Design review of a minibinder against a polysaccharide biosynthesis domain-containing protein

The target is a polysaccharide biosynthesis domain-containing protein.

Target sequence: MDVLSRPAEEFGNDETLERLWAAKAMEHSDIYFNMLCSVDTRWLQLTPNDDLIYTHFKQDFPDMDVSYVNENEIKNSMNKAKWRIFCEKFKNIVEDYSFGTLMRADAKGDYSEVNTMLVPRVQFYAIEIARNRENLNNEVKKRFKCMAKPNIEAQEHSKIAT

Starting binder sequence: MLKGMSKEDKLKLLREKAKEVAREFFEASGEPNAEEEYEKQAEKADKADAREVANLAFYYILQGAKKSFEEILLLILDLVDD

Co-folded model of the target and the binder:
């Protein structure tokens, strides 16, 4: 667990750890995407601190378009520094604030390679909380069929976990 | 399965499933205070409404505690999805 939870900025120090860490990030994205496909995302909460994160996000990035996030703009030197300052506000508040996390560039898309970027976890929270509250993520449910509508027949043949 | 259960019974089951994923998370954490932290979350789950329990379960599932994720999701869809 400890070895697999490295911050995004420490990514790439050990090839074996890098692969395990990448696999965990991909697993997180699969789970999150299935949640987006399944529920009304406007009531979805991602952390116990969503209100605080969202408030600071709107204060620090009042004009940011969260429907589509341009990786080149996020990662230029000025915005990278601005995001670092934002994320550091949560160092002692959000336990996983710096974990490397896969985020979709276009809120209407899936986690295809061209629509996926790696960001710190609290940056992911800020953007995805905004996407959820501003009803941008409910498009996913319309466009994609995920495991939430699934497999009722298979469920009948499997033991339902207590 | 869910077809024969009242809303109250489904919420009780969701609370139990949410506590299972929280327990999985804290046991895997290796922290010396993991049992105490689990008990705090279990108490919260027992007091929570369906949306609050769903969000609690989702939090721990996203942290890596995936036990019963499909079952939890089906319960949530039945209890809170319109």
């Amino acid at each position: 667990m400890d070895v697999l939870s490295r911050p995004a900025e420490e990514f790439g120090n050990d090839e074996t750890l890098e692969r395990l860490w990448a696999a965990k990030a991909m697993e997180h994205s699969d789970i999150y995407f299935n949640m987006l496909c399944s529920v009304d995302t406007r009531w979805l909460q991602l952390t116990p601190n969503d209100d605080l994160i969202y408030t600071h996000f709107k204060q620090d990035f009042p004009d940011m378009d969260v429907s589509y996030v341009n990786e080149n703009e996020i990662k230029n030197s000025m915005n990278k520094a601005k995001w670092r300052i934002f994320c550091e506000k949560f160092k002692n508040i959000v336990e996983d604030y710096s974990f490397g996390t896969l985020m979709r560039a276009d809120a209407k898309g899936d986690y295809s390679e061209v629509n996926t970027m790696l960001v710190p976890r609290v940056q992911f929270y800020a953007i995805e909380i905004a996407r959820n509250r501003e009803n941008l993520n409910n498009e996913v449910k319309k466009r994609f069929k995920c495991m939430a509508k699934p497999n009722i027949e298979a469920q009948e043949h499997s033991k339902i976990a207590t | 399965m869910l077809k024969g259960m009242s809303k109250e019974d489904k919420l009780k089951l969701l609370r139990e499933k949410a506590k299972e994923v929280a327990r999985e998370f804290f046991e895997a954490s290796g922290e010396p205070n993991a049992e105490e932290e689990y008990e705090k979350q279990a108490e919260k789950a027992d007091k929570a409404d369906a949306r609050e329990v769903a969000n609690l379960a989702f939090y721990y599932i996203l942290q890596g505690a995936k036990k019963s994720f499909e079952e939890i999701l089906l319960l949530i869809l039945d209890l809170v999805d319109d």

All structures and binding outcomes described here are computational predictions, and none comes from an assay.

The first variant, R51E, makes predicted binding much weaker. In the starting binder, R51 on helix 3 rests against the target's W43, whereas with glutamate no reliable bound arrangement emerges. Arginine can lay its long side chain along a tryptophan ring, and a plausible inference is that a negative charge is unwelcome in that place. The starting design remains the parent sequence, the best so far and the one to which the next mutation is applied.

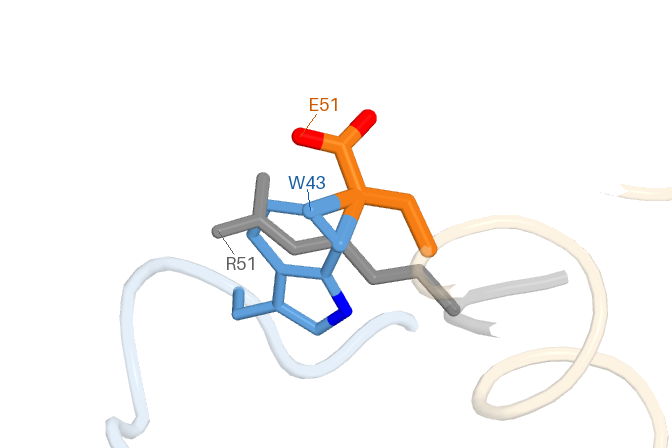
R51E beside the target's W43, with the old side chain in gray, the new one in orange and the target in blue. Here and below, any dashes link polar atoms that lie close in one sampled model; the description keeps to bonds found in a majority of the models.

When N55E is introduced, the modelled complex with the target is far weaker. N55, on binder helix 3, hydrogen bonds to the backbone of target W43 and Q45 and fits against them and L44. The glutamate variant cannot be placed on the target with confidence. An asparagine amide can both donate and accept hydrogen bonds, so the longer, charged glutamate, which only accepts, probably fails to match this backbone. N55 stays.

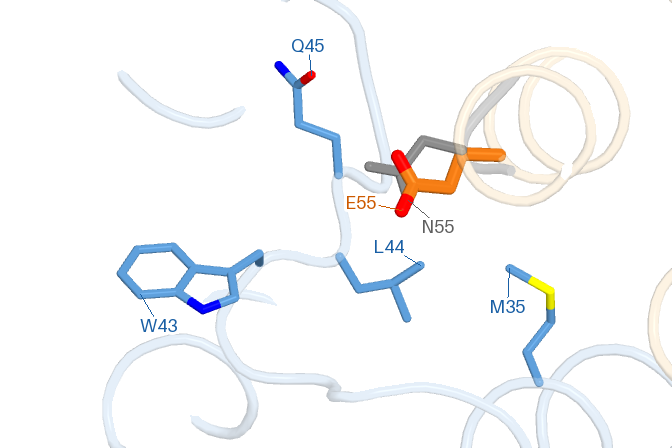
N55E with target residues M35, W43, L44 and Q45.

Swapped into the parent sequence, K66M impairs predicted binding. K66, in a binder loop, lies against target E27 and I31 and forms a salt bridge with E27. Methionine touches the same residues without the charge pairing, while the binder shifts and its L73 loses contact with target S38. The cost may come from accommodating methionine in that shifted position, so it does not establish that the salt bridge is needed. The mutation is dropped.

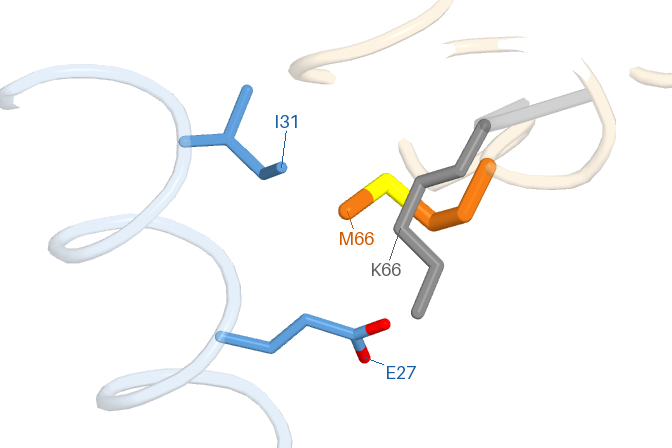
K66M with the target's E27 and I31.

Carrying L77K, the binder is predicted to bind better than the parent sequence. L77 on helix 4 sits against target S38, which the lysine only grazes. The binder also shifts, and its Q63 loses a hydrogen bond to target Y125. These contacts do not explain the gain, though a polar side chain may suit the neighborhood of a serine better than leucine does. L77K joins the parent sequence.

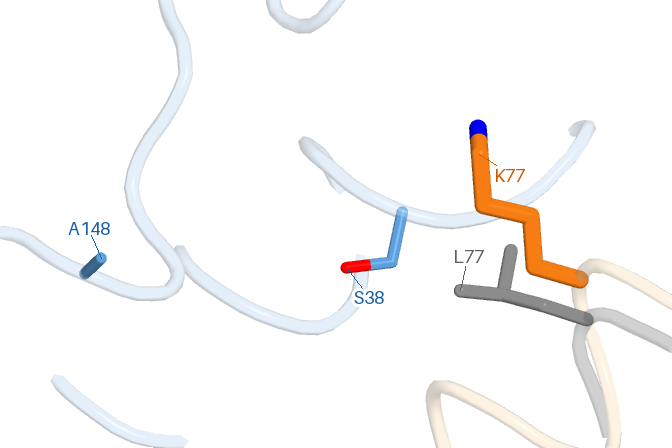
L77K with the target's S38 and A148.

F25Y/L74E makes computed binding stronger. F25 on binder helix 1 has no lasting contact with the target, but the hydroxyl added by tyrosine hydrogen bonds to target E95. Position 74 on helix 4 has no stable contact as either leucine or glutamate. Elsewhere, binder Q63 regains its bond to target Y125, and binder E31 comes near the like charge of E95. The tyrosine bond is the most visible explanation, but the mutations are not tested separately. Both are carried forward.

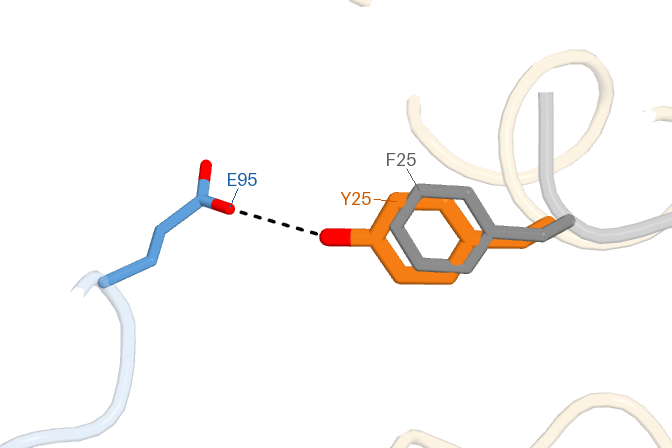
F25Y with the target's E95.

With F58P/I61K introduced, the predicted complex is much weaker. Both positions are on binder helix 3, where F58 nestles against target M35, W43 and L44, and I61 meets target I31. The variant has no dependable bound structure. Proline tends to break a helix and here removes an aromatic ring, while lysine brings charge to a hydrophobic surface. Either could be responsible, and neither is kept.

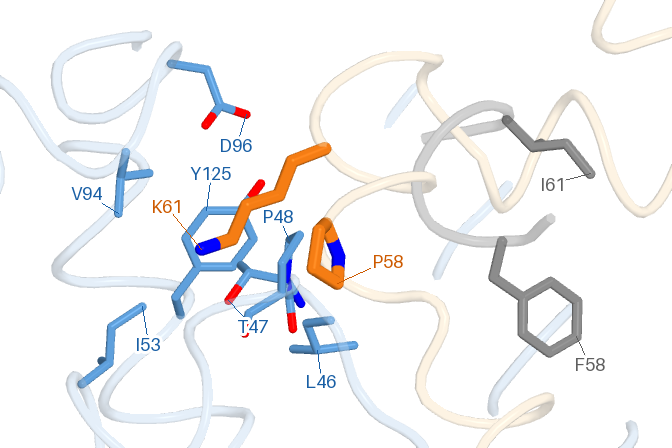
F58P/I61K laid onto the parent's bound position, with target residues including L46, T47, P48, D96 and Y125.

In the parent sequence, Q63Y sharply impairs modelled binding. Q63 on binder helix 3 hydrogen bonds to target D96 and Y125, whereas tyrosine merely leans on D96. The bulky ring probably cannot put its hydroxyl where the glutamine amide sits, leaving a polar part of the target poorly matched. Q63 is retained.

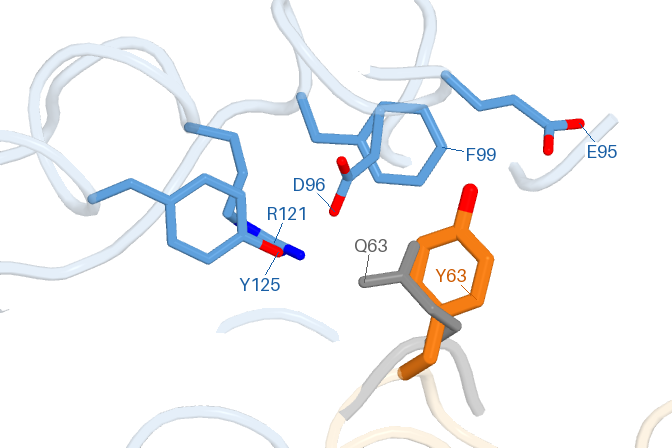
Q63Y among target residues E95, D96, F99, R121 and Y125.

Carrying R51V, the binder is expected to bind much like the parent sequence. Valine keeps the contact that arginine makes with target W43, so position 51 appears to need neither a positive charge nor a long side chain. This supports the reading that R51E suffers from the acid it introduces more than from the arginine it removes. The parent sequence keeps R51.

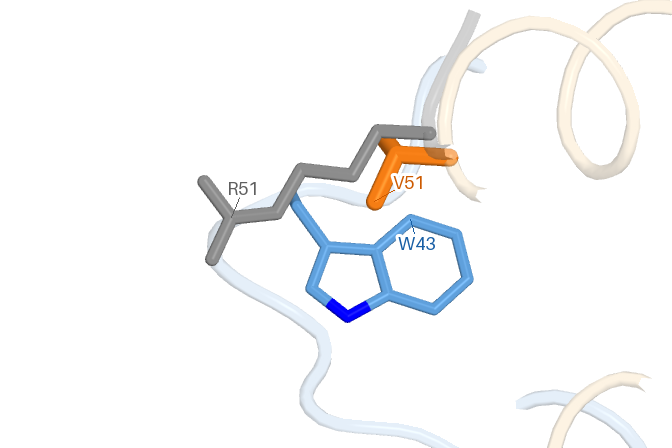
R51V beside the target's W43.

K7R makes predicted binding essentially no different. Neither lysine nor arginine at this position on binder helix 1 holds a contact with the target, and the exchange preserves the charge. Binder F58 picks up a contact with target V39, to no evident benefit. The mutation is not adopted.

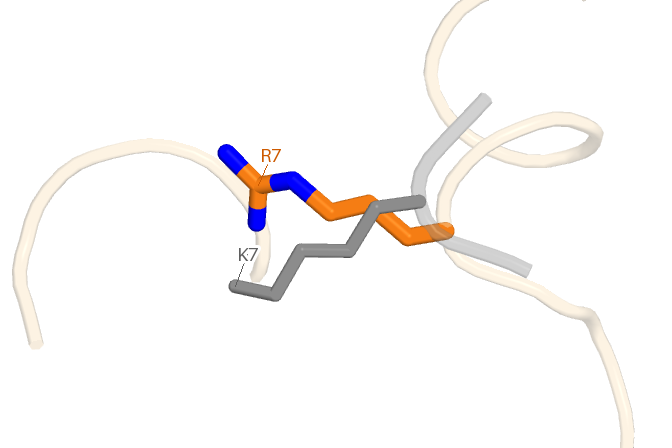
K7R, with no target residue near enough to be drawn.

When N55F is introduced, the computed complex is far weaker. Phenylalanine lies along target Q45, L46, T47 and P48, and binder F58 again reaches target V39, but the hydrogen bonds to the backbone of W43 and Q45 are gone. Since both an acid and an aromatic ring fare badly here, the likely requirement is asparagine's particular hydrogen bonding, which new surface contact does not replace. N55 stays.

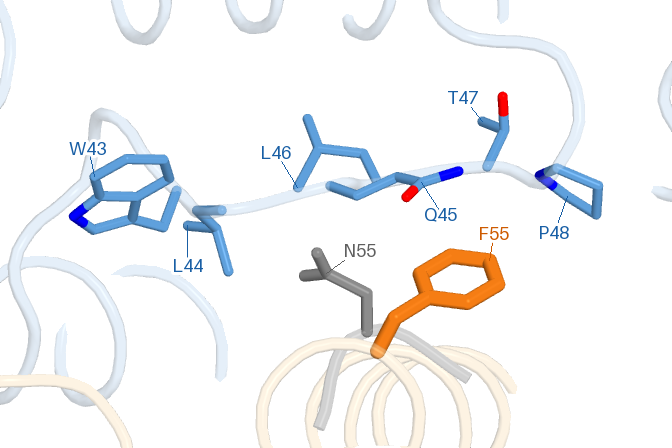
N55F with the target stretch from W43 to P48.

Swapped into the parent sequence, the reversion K77L impairs predicted binding. In the current parent, K77 rests against target S38, and leucine does the same, although binder F69 loses its contact with target M35. The result agrees with L77K in a different background and again suggests that this position favors a polar residue. K77 is retained.

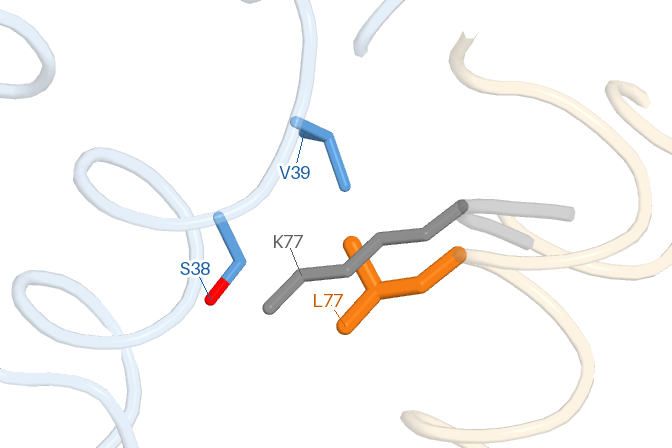
K77L with the target's S38 and V39.

Carrying Y25F/I76M, the binder is predicted to bind worse than the parent sequence. Removing the hydroxyl at position 25 removes the hydrogen bond to target E95 and leaves no stable contact there. On helix 4, methionine touches target W43 just as I76 does. The lost bond is a reasonable suspect, consistent with F25Y/L74E, but the longer side chain at 76 may also carry a cost. Both mutations are dropped.

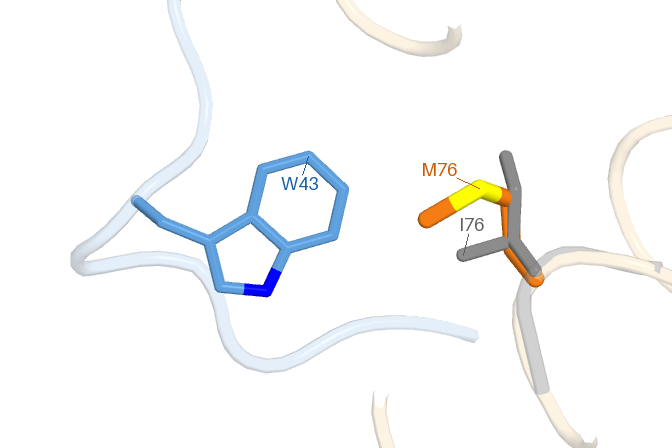
I76M beside the target's W43, with the parent binder laid onto the variant's bound position.

K77Q/D81T leaves modelled binding about the same. Glutamine stays against target S38 and adds a hydrogen bond to its backbone. D81, near the end of binder helix 4, brushes target S38, V39, D40 and W43, and threonine gives up those light contacts. The mutations may each be neutral, or a gain may offset a loss. The parent sequence is unchanged.

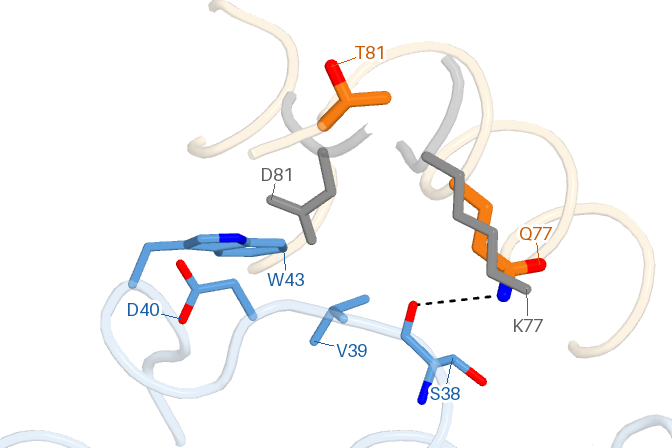
K77Q/D81T with target residues S38, V39, D40 and W43.

When F69Y is introduced, the predicted complex is about as tight as before. F69 on binder helix 4 lies against target I31, N34 and M35. Tyrosine keeps I31, hydrogen bonds to N34 and reaches P150, but no longer touches M35. This looks like an even trade of hydrophobic contact for a new bond and a new neighbor, and F69 stays.

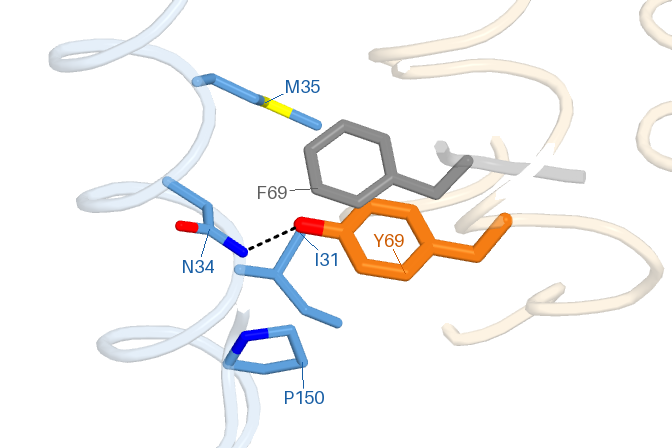
F69Y with target residues I31, N34, M35 and P150.

Placed in the parent sequence, I76A boosts computed binding. Despite its size, alanine still touches target W43, as isoleucine does. The contacts change elsewhere: binder E70 and L73 gain target P150 and M35 respectively, while binder I61 loses target I31 and binder K77 loses target S38. One inference is that less bulk beside the tryptophan lets helix 4 settle more favorably on the target. I76A is carried forward.

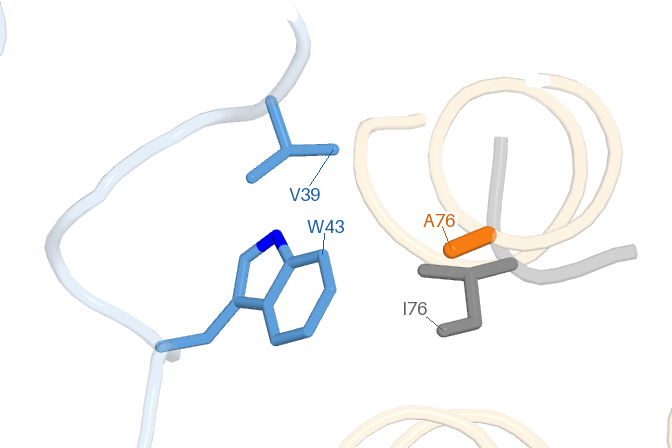
I76A with the target's V39 and W43.

Carrying K66G, the binder is expected to bind about as well as the parent sequence. Glycine gives up the contacts with target E27 and I31, including the salt bridge. Binder I61 moves from target M35 to I31, and binder E70 loses target P150. The salt bridge thus seems dispensable, at least in this background. Glycine may suit the loop in a way methionine does not, though the two are tested in different parents. K66 is retained.

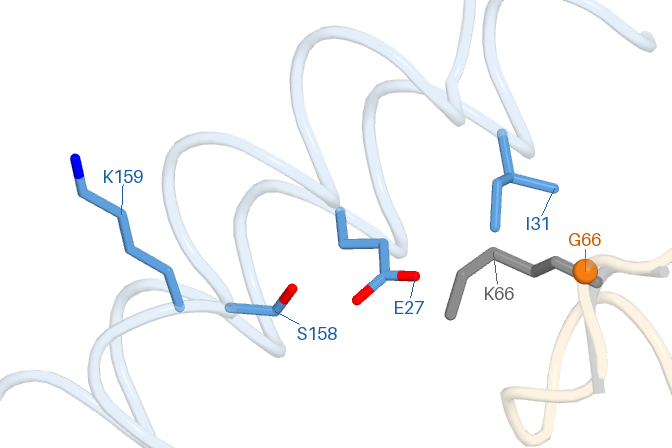
K66G with target residues E27, I31, S158 and K159.

The best design overall carries F25Y/L74E/I76A/L77K. It is predicted to bind far better than the starting design, and its interface is modelled with confidence.

Final binder sequence: MLKGMSKEDKLKLLREKAKEVAREYFEASGEPNAEEEYEKQAEKADKADAREVANLAFYYILQGAKKSFEEILELAKDLVDD

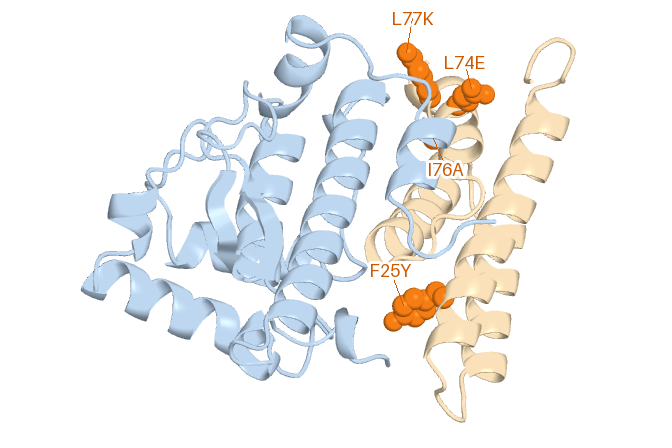
The whole final complex, with the target in pale blue, the binder in pale orange and the side chains that differ from the start as orange spheres.

Against this target, the predictions favor a binder that covers the hydrophobic surface around M35 and W43 with helices 3 and 4. Binder F58, I61, L62, F69 and L73 gather around target M35, and binder R51, A54, F58, A76 and V80 surround target W43. More bulk is not always favored, since alanine outperforms isoleucine at 76. Position 51 accepts arginine or valine, and position 69 accepts phenylalanine or tyrosine. The roles of A54, L62, L73 and V80, and of Y59 against target T47 and P48, rest on modelled contacts alone.

Around that surface, the predictions favor well-matched polar groups. The clearest are asparagine at binder position 55, for the backbone of target W43 and Q45, and glutamine at 63, for target D96 and Y125. Tyrosine at 25, facing target E95, is worth keeping along with E74, although their separate contributions are unresolved. Position 77 does better with lysine than with leucine, and glutamine is tolerated there alongside D81T. In the final model, binder E70 also bonds to the backbone of target N151, and binder D81 to target D40 and W43, but neither position is tested alone.

The changes to avoid, according to the predictions, are glutamate at binder position 51, replacement of the amides at 55 and 63, methionine at 66, leucine at 77, and the combination of a proline and a charge in the hydrophobic face of helix 3.